Target, a YlbF family regulator from a Gemmatimonadota bacterium: MTRMIEMAKDLGKALAQTDEYQVLKRTVSNAEGDQEMQELRVELEALEAKIQDALKDGSEPETSLKESYEKAVGQLQSNPTYQRLVSAQANFDKVLLKINRTIQEGISEGAESRIILP

Starting nanobody (VHH): QLQLVESGGGLVQAGGSMRLSCAASGTFNIGFMGWHRQAPGKQRELVARIFKDIIDYDDSVKGRFTISRDNTKNTVYLQMNSLKVEDTAVYYCAAERPSLDWRKLTTEIYWGQGTQVTVSS

The site lies on the target's helices and mixes nonpolar and aromatic residues, such as V28, Y69, V73, Y82 and V86, with charged ones, such as E32, R41, E48, D93 and K94. All three CDRs of the starting nanobody touch it. Numbering is sequential along each chain and follows no antibody scheme. Residues belong to the binder unless marked as the target's.

All structures and mutation effects here come from computation, and none was measured in an experiment. Each variant is made from, and compared with, the template: the best design so far.

The first variant pairs F51V with L100F and is predicted to be strongly deleterious. In the template, F51 in CDR2 rests against target Y82, Q83 and V86, while L100 in CDR3 touches target E45 and hydrogen-bonds through its backbone to target R41. The variant cannot be placed reliably on the target, so there are no new contacts to interpret.

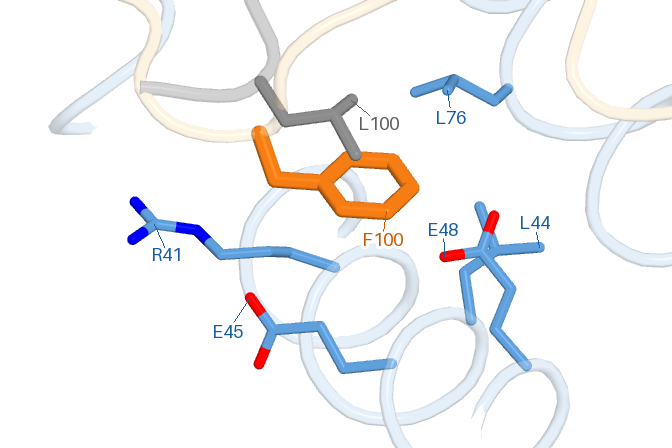
L100F with target R41, L44, E45, E48 and L76; close-ups show the old side chain in gray, the new one in orange and target residues in blue. The close-ups each come from a single predicted structure, whose polar contacts are dashed; the text goes by what most predictions agree on, which may be fewer bonds.

F51N with W102S is predicted to be deleterious. The large indole of W102 in CDR3 lies among target V28, A31, M37, R41 and L85, whereas serine only grazes target V28 and E32. N51 keeps target V86 and hydrogen-bonds to target Q77, but gives up target Y82 and Q83. The binder also shifts. Losing both aromatic surfaces probably costs more than the new hydrogen bond returns.

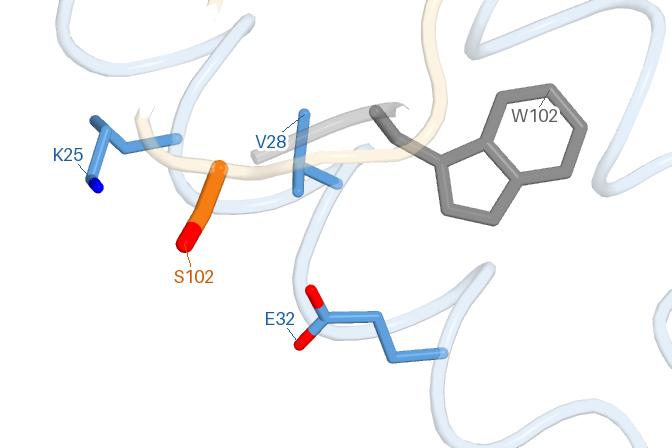
W102S with target K25, V28 and E32, the old binder superimposed on the new pose.

Together, I30L, P98Q and T107S are predicted to be neutral. L30 in CDR1 no longer packs against target Y82 but retains the backbone hydrogen bond to it and the contact with target V73. In CDR3, Q98 trades packing against target L85 and V86 for target Y82 and a hydrogen bond to target Q89, while S107 loses threonine's bond to target D93. Gains and losses may cancel, and the template stays.

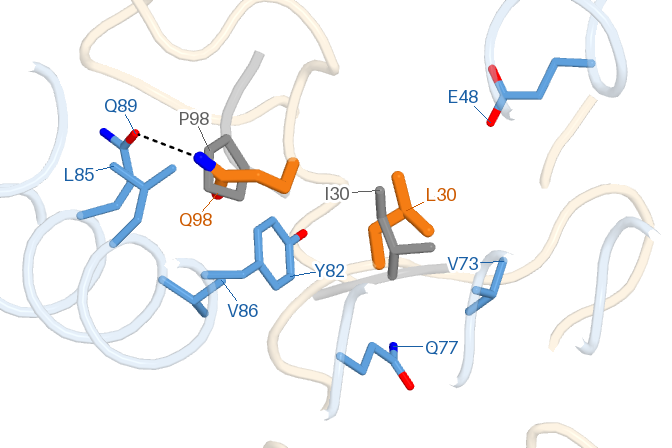
I30L and P98Q with target E48, V73, Q77, Y82, L85, V86 and Q89.

Combining F32L and R49K has a deleterious predicted effect. The ring of F32 in CDR1 spans target V86 and A90, of which leucine reaches only the valine. Position 49 in CDR2 makes only glancing contact with either side chain. Reduced nonpolar coverage is a plausible cause, although the backbone hydrogen bond from L100 to target R41 disappears too.

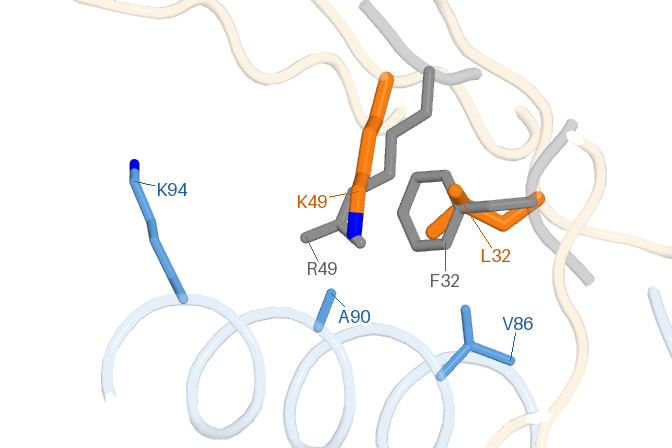
F32L and R49K with target V86, A90 and K94.

For R49Y plus T107D, the prediction is deleterious. Y49 finds no stable partner, and D107 loses threonine's hydrogen bond to target D93, an acid that could be expected to repel it. The binder moves, and CDR1 loses its backbone hydrogen bonds to target Q77 and Y82.

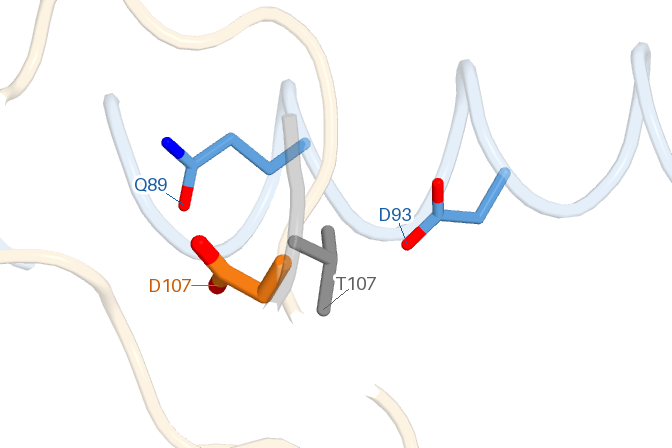
T107D with target Q89 and D93.

F28I with L105G is predicted to be beneficial. I28 in CDR1 preserves the packing and backbone hydrogen bond with target Y69 and also reaches target E70 and V73. G105 in CDR3 gives up leucine's contacts with target Y21, L24 and K25 but keeps the backbone bond to target Q89. Nearby, W102 exchanges target L85 for target L76 and gains a hydrogen bond to the backbone of target M37. Glycine may let the loop settle differently, though neither mutation is tested alone. Both enter the template.

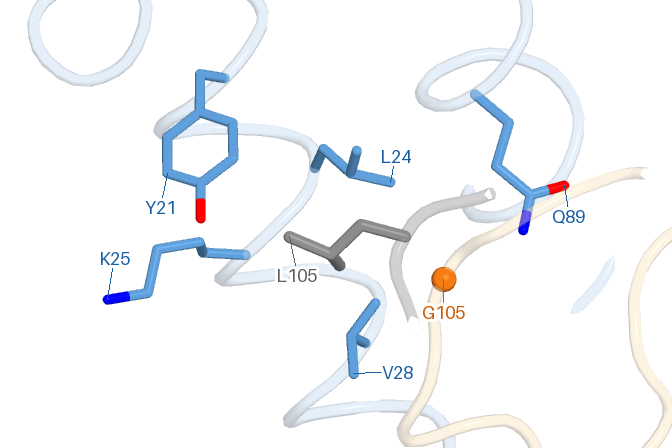
L105G with target Y21, L24, K25, V28 and Q89.

The pair F51T and R97S is predicted to be deleterious. In this template F51 covers target Q77, Y82, Q83 and V86, while the small threonine only brushes the valine. In CDR3, serine has neither the charge nor the length to maintain the salt bridge from R97 to target E48. Either loss could account for the result.

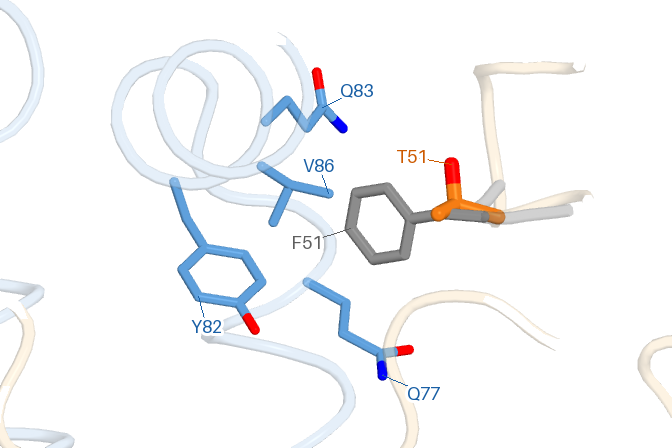
F51T with target Q77, Y82, Q83 and V86.

On its own, I30K is predicted to be deleterious. Isoleucine sits against the largely nonpolar target V73, L76 and Y82. Lysine packs against target L44 and V73 and forms a salt bridge with target E48, but R97 loses its own bridge to that glutamate. The new charge thus seems to replace an existing ion pair while disturbing hydrophobic packing.

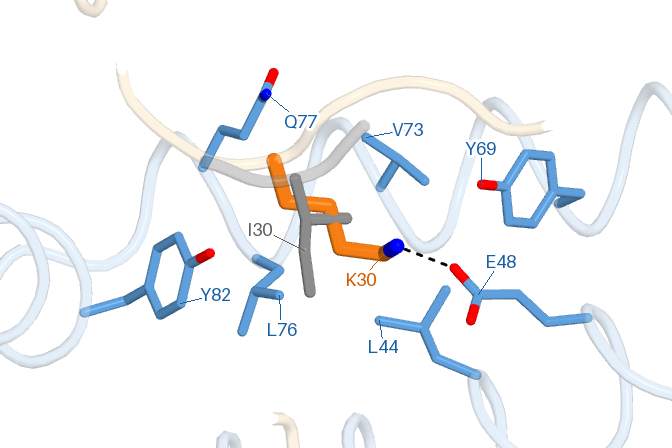
I30K with target L44, E48, V73, L76, Y82 and their neighbors.

A variant carrying F51N, I54M and T106D is predicted to be strongly deleterious. M54 in CDR2 makes firmer contact with target S87, and D106 in CDR3 gains a backbone hydrogen bond to target Q89. N51, however, retains only a faint touch on target V86, and I28 loses its backbone bond to target Y69. The missing ring is a likely contributor, but its share cannot be separated here.

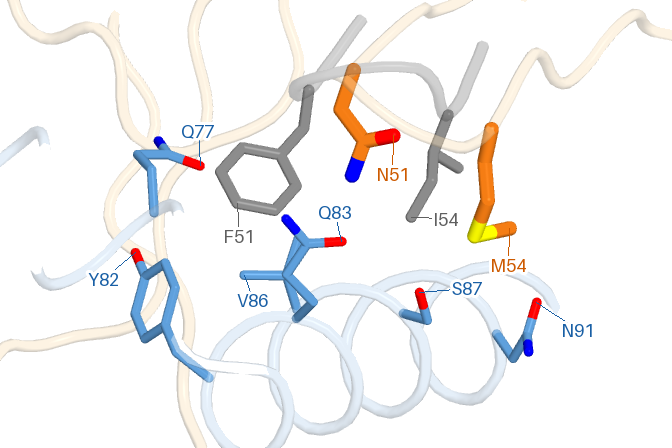
F51N and I54M with target Q77, Y82, Q83, V86, S87 and N91.

The single mutation R103Y, in CDR3, is predicted to be beneficial. Tyrosine lies against target E32 as arginine does, and a backbone hydrogen bond to that residue is added. Elsewhere, D58 gains a salt bridge with target R101, although binder D101 comes close to the like charge of target E45. The benefit may come from how the binder is seated more than from the ring itself. Y103 joins the template.

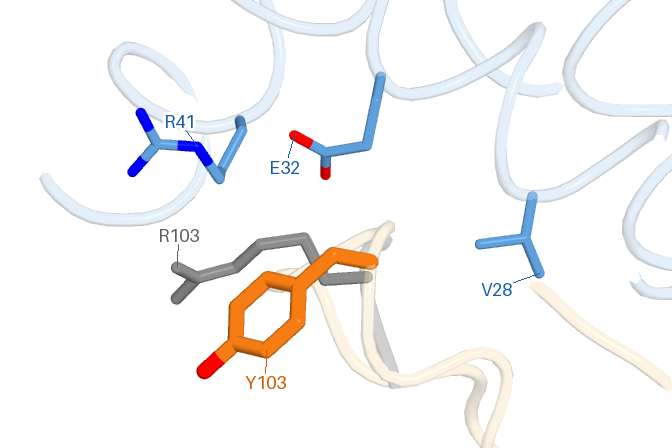
R103Y with target V28, E32 and R41.

S99P alone is predicted to be strongly deleterious. Neither serine nor proline at this CDR3 position touches the target consistently, so direct contacts do not explain the result. Salt bridges from R49 to target D93 and from D58 to target R101 are lost, which suggests that proline's backbone constraint acts indirectly in this template.

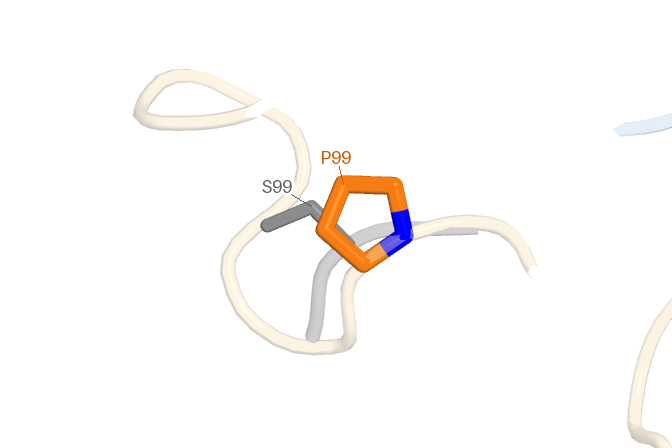
S99P, with no target residue near enough to be drawn.

T27L and D101Y together have a strongly deleterious predicted effect. Locally, both look attractive: L27 in CDR1 adds target I51 and Q52 to its contacts with target E48 and Y69, and Y101 replaces a charge repulsion with a hydrogen bond to target E45. Yet the hydrogen bonds from W102 to target M37 and from G105 to target Q89 disappear. CDR3 may be unsettled, but the contacts do not fully explain so large a drop.

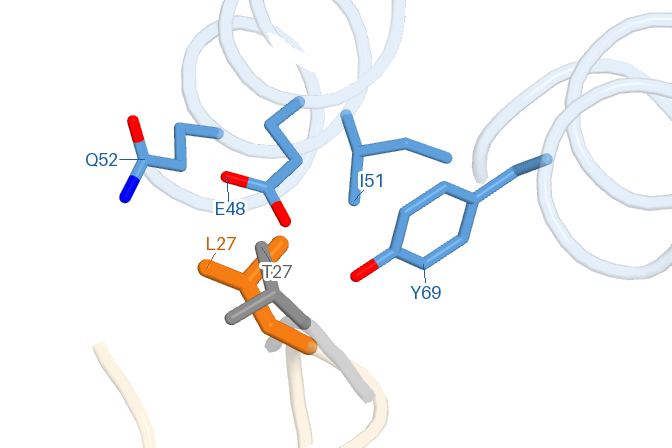
T27L with target E48, I51, Q52 and Y69.

With F51T and P98G, the predicted outcome is strongly deleterious. Both original residues pack against target Y82, and F51 also covers target Q83 and V86. No dependable arrangement of the complex emerges for the variant. One reading is that a smaller side chain in CDR2 and a more flexible CDR3 leave too little to orient the binder.

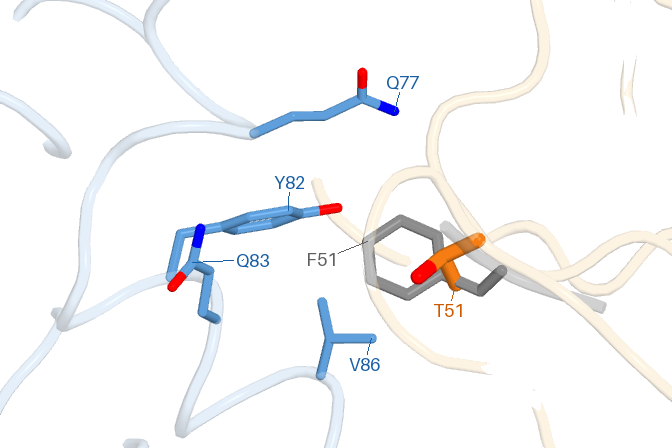
F51T with target Q77, Y82, Q83 and V86.

The combination of G31A, P98L and Y103R is predicted to be neutral. The added methyl of A31 in CDR1 meets target V86, and position 98 moves from target Y82 to target L85, V86 and Q89. Returning to R103 removes the backbone hydrogen bond to target E32. Extra nonpolar packing may offset that reversal, and the template is unchanged.

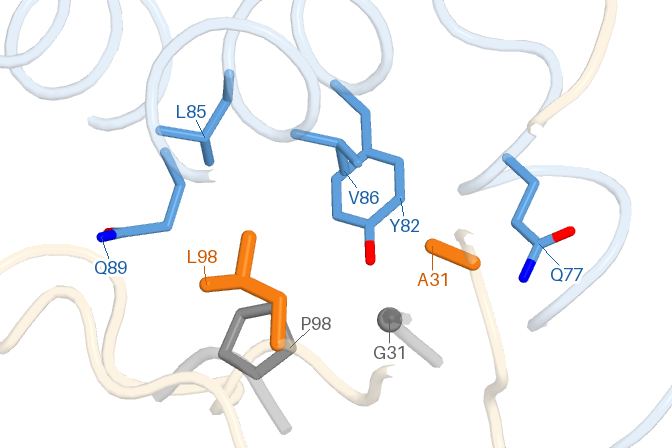
P98L and G31A with target Q77, Y82, L85, V86 and Q89.

K52G plus G105R is predicted to be strongly deleterious. K52 in CDR2 only skims target Q77, S78 and Q83, and glycine loses even that. R105 reaches target L24 and V28 but lacks the backbone hydrogen bond to target Q89, while W102 loses its bond to target M37. Bulk at 105 may displace CDR3, or glycine may loosen CDR2.

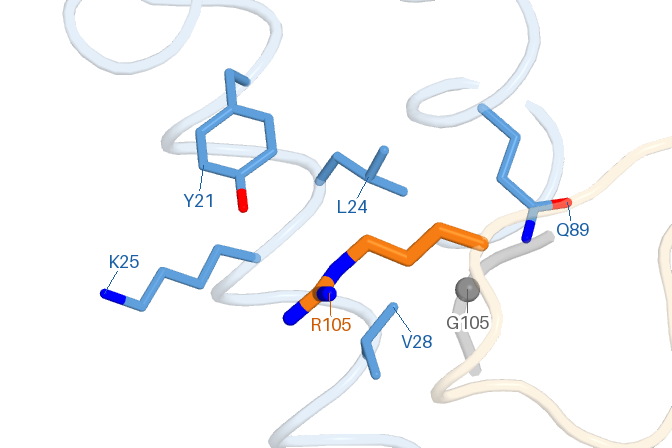
G105R with target Y21, L24, K25, V28 and Q89.

Made together, G31A, S99P and Y103A are predicted to be beneficial. Each new residue makes only light contact: A31 with target Q77 and V86, P99 with target Q89, and A103 with target V28 and E32, without the backbone bond seen for tyrosine. CDR1 rearranges, as N29 takes over the backbone bond to target Y69 from I28 and meets target V73, and T27 moves from target E48 to target K66. The mutated residues' own contacts do not explain the gain, which may reflect loop shape. Since S99P alone is predicted to be strongly deleterious, its effect appears to depend on the accompanying mutations. All three are carried forward.

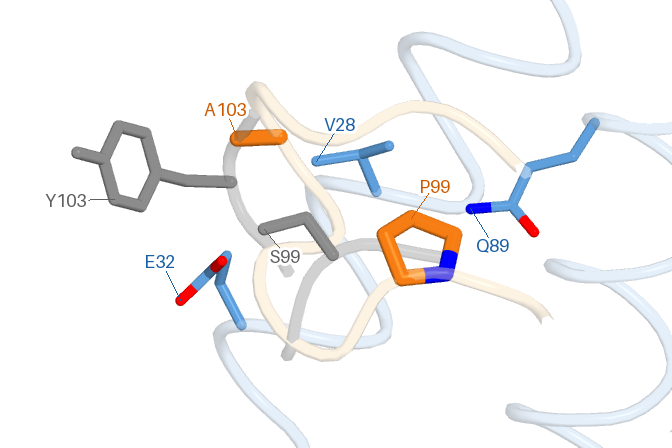
Y103A and S99P with target V28, E32 and Q89.

By itself, F51L is predicted to be strongly deleterious. Leucine keeps target Q77 and V86 but loses target Y82 and Q83, and neighboring K52 also comes away from target Q83. This variant isolates position 51 and suggests that hydrophobicity is not enough: the breadth of the flat ring seems necessary to cover the patch.

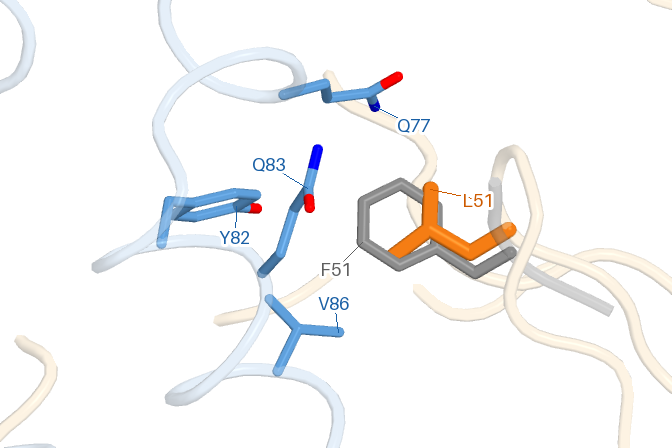
F51L with target Q77, Y82, Q83 and V86.

For I54T, L100Y and W102Q, the prediction is strongly deleterious. T54 swaps packing against target Q83 and S87 for a hydrogen bond to the serine. Y100 hydrogen-bonds to target E48 but loses the backbone bond to target R41. Q102 touches target V28 and L85, leaving behind tryptophan's contacts with target A31, M37 and R41. The added polar bonds apparently do not make up for the lost packing.

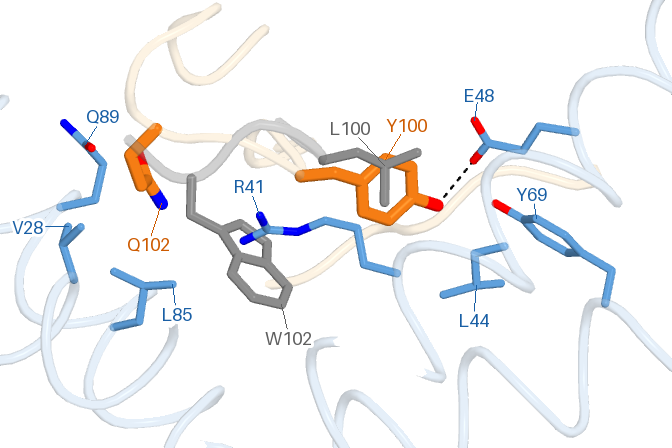
W102Q and L100Y with target V28, R41, L44, E48, Y69, L85 and Q89.

The best design overall is the G31A, S99P and Y103A variant. It differs from the start by F28I, G31A, S99P, R103A and L105G, is predicted to be far better, and has a confidently modelled interface.

Its sequence: QLQLVESGGGLVQAGGSMRLSCAASGTINIAFMGWHRQAPGKQRELVARIFKDIIDYDDSVKGRFTISRDNTKNTVYLQMNSLKVEDTAVYYCAAERPPLDWAKGTTEIYWGQGTQVTVSS

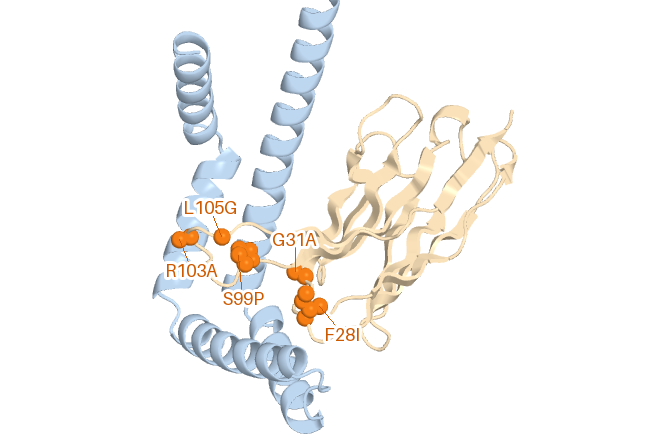
The whole final complex, with the target in pale blue, the binder in pale orange and side chains that differ from the start as orange spheres.

Against this target, the predictions favor large hydrophobic side chains at a few anchor positions. The clearest case is phenylalanine at 51, across target Q77, Y82, Q83 and V86. Combined mutations also point, less directly, to F32 over target V86 and A90, to L100 beside target R41, L44 and E45, and to W102 among target A31, M37, R41 and L85. Around these, the best model has salt bridges from R97 to target E48 and from D56 to target K94, and CDR1 hydrogen bonds to target Y69, Q77 and Y82.

Between the anchors, the predictions favor isoleucine at 28, an aliphatic residue at 30 and small residues at 31, 103 and 105, with proline at 99 favored only alongside A31 and A103. They argue against replacing the ring at 51 or placing lysine at 30 and, more tentatively, against polar replacements for W102, arginine at 105 and an acid at 107 near target D93. A new local contact is a poor guide by itself, because it often comes with losses elsewhere in the loops.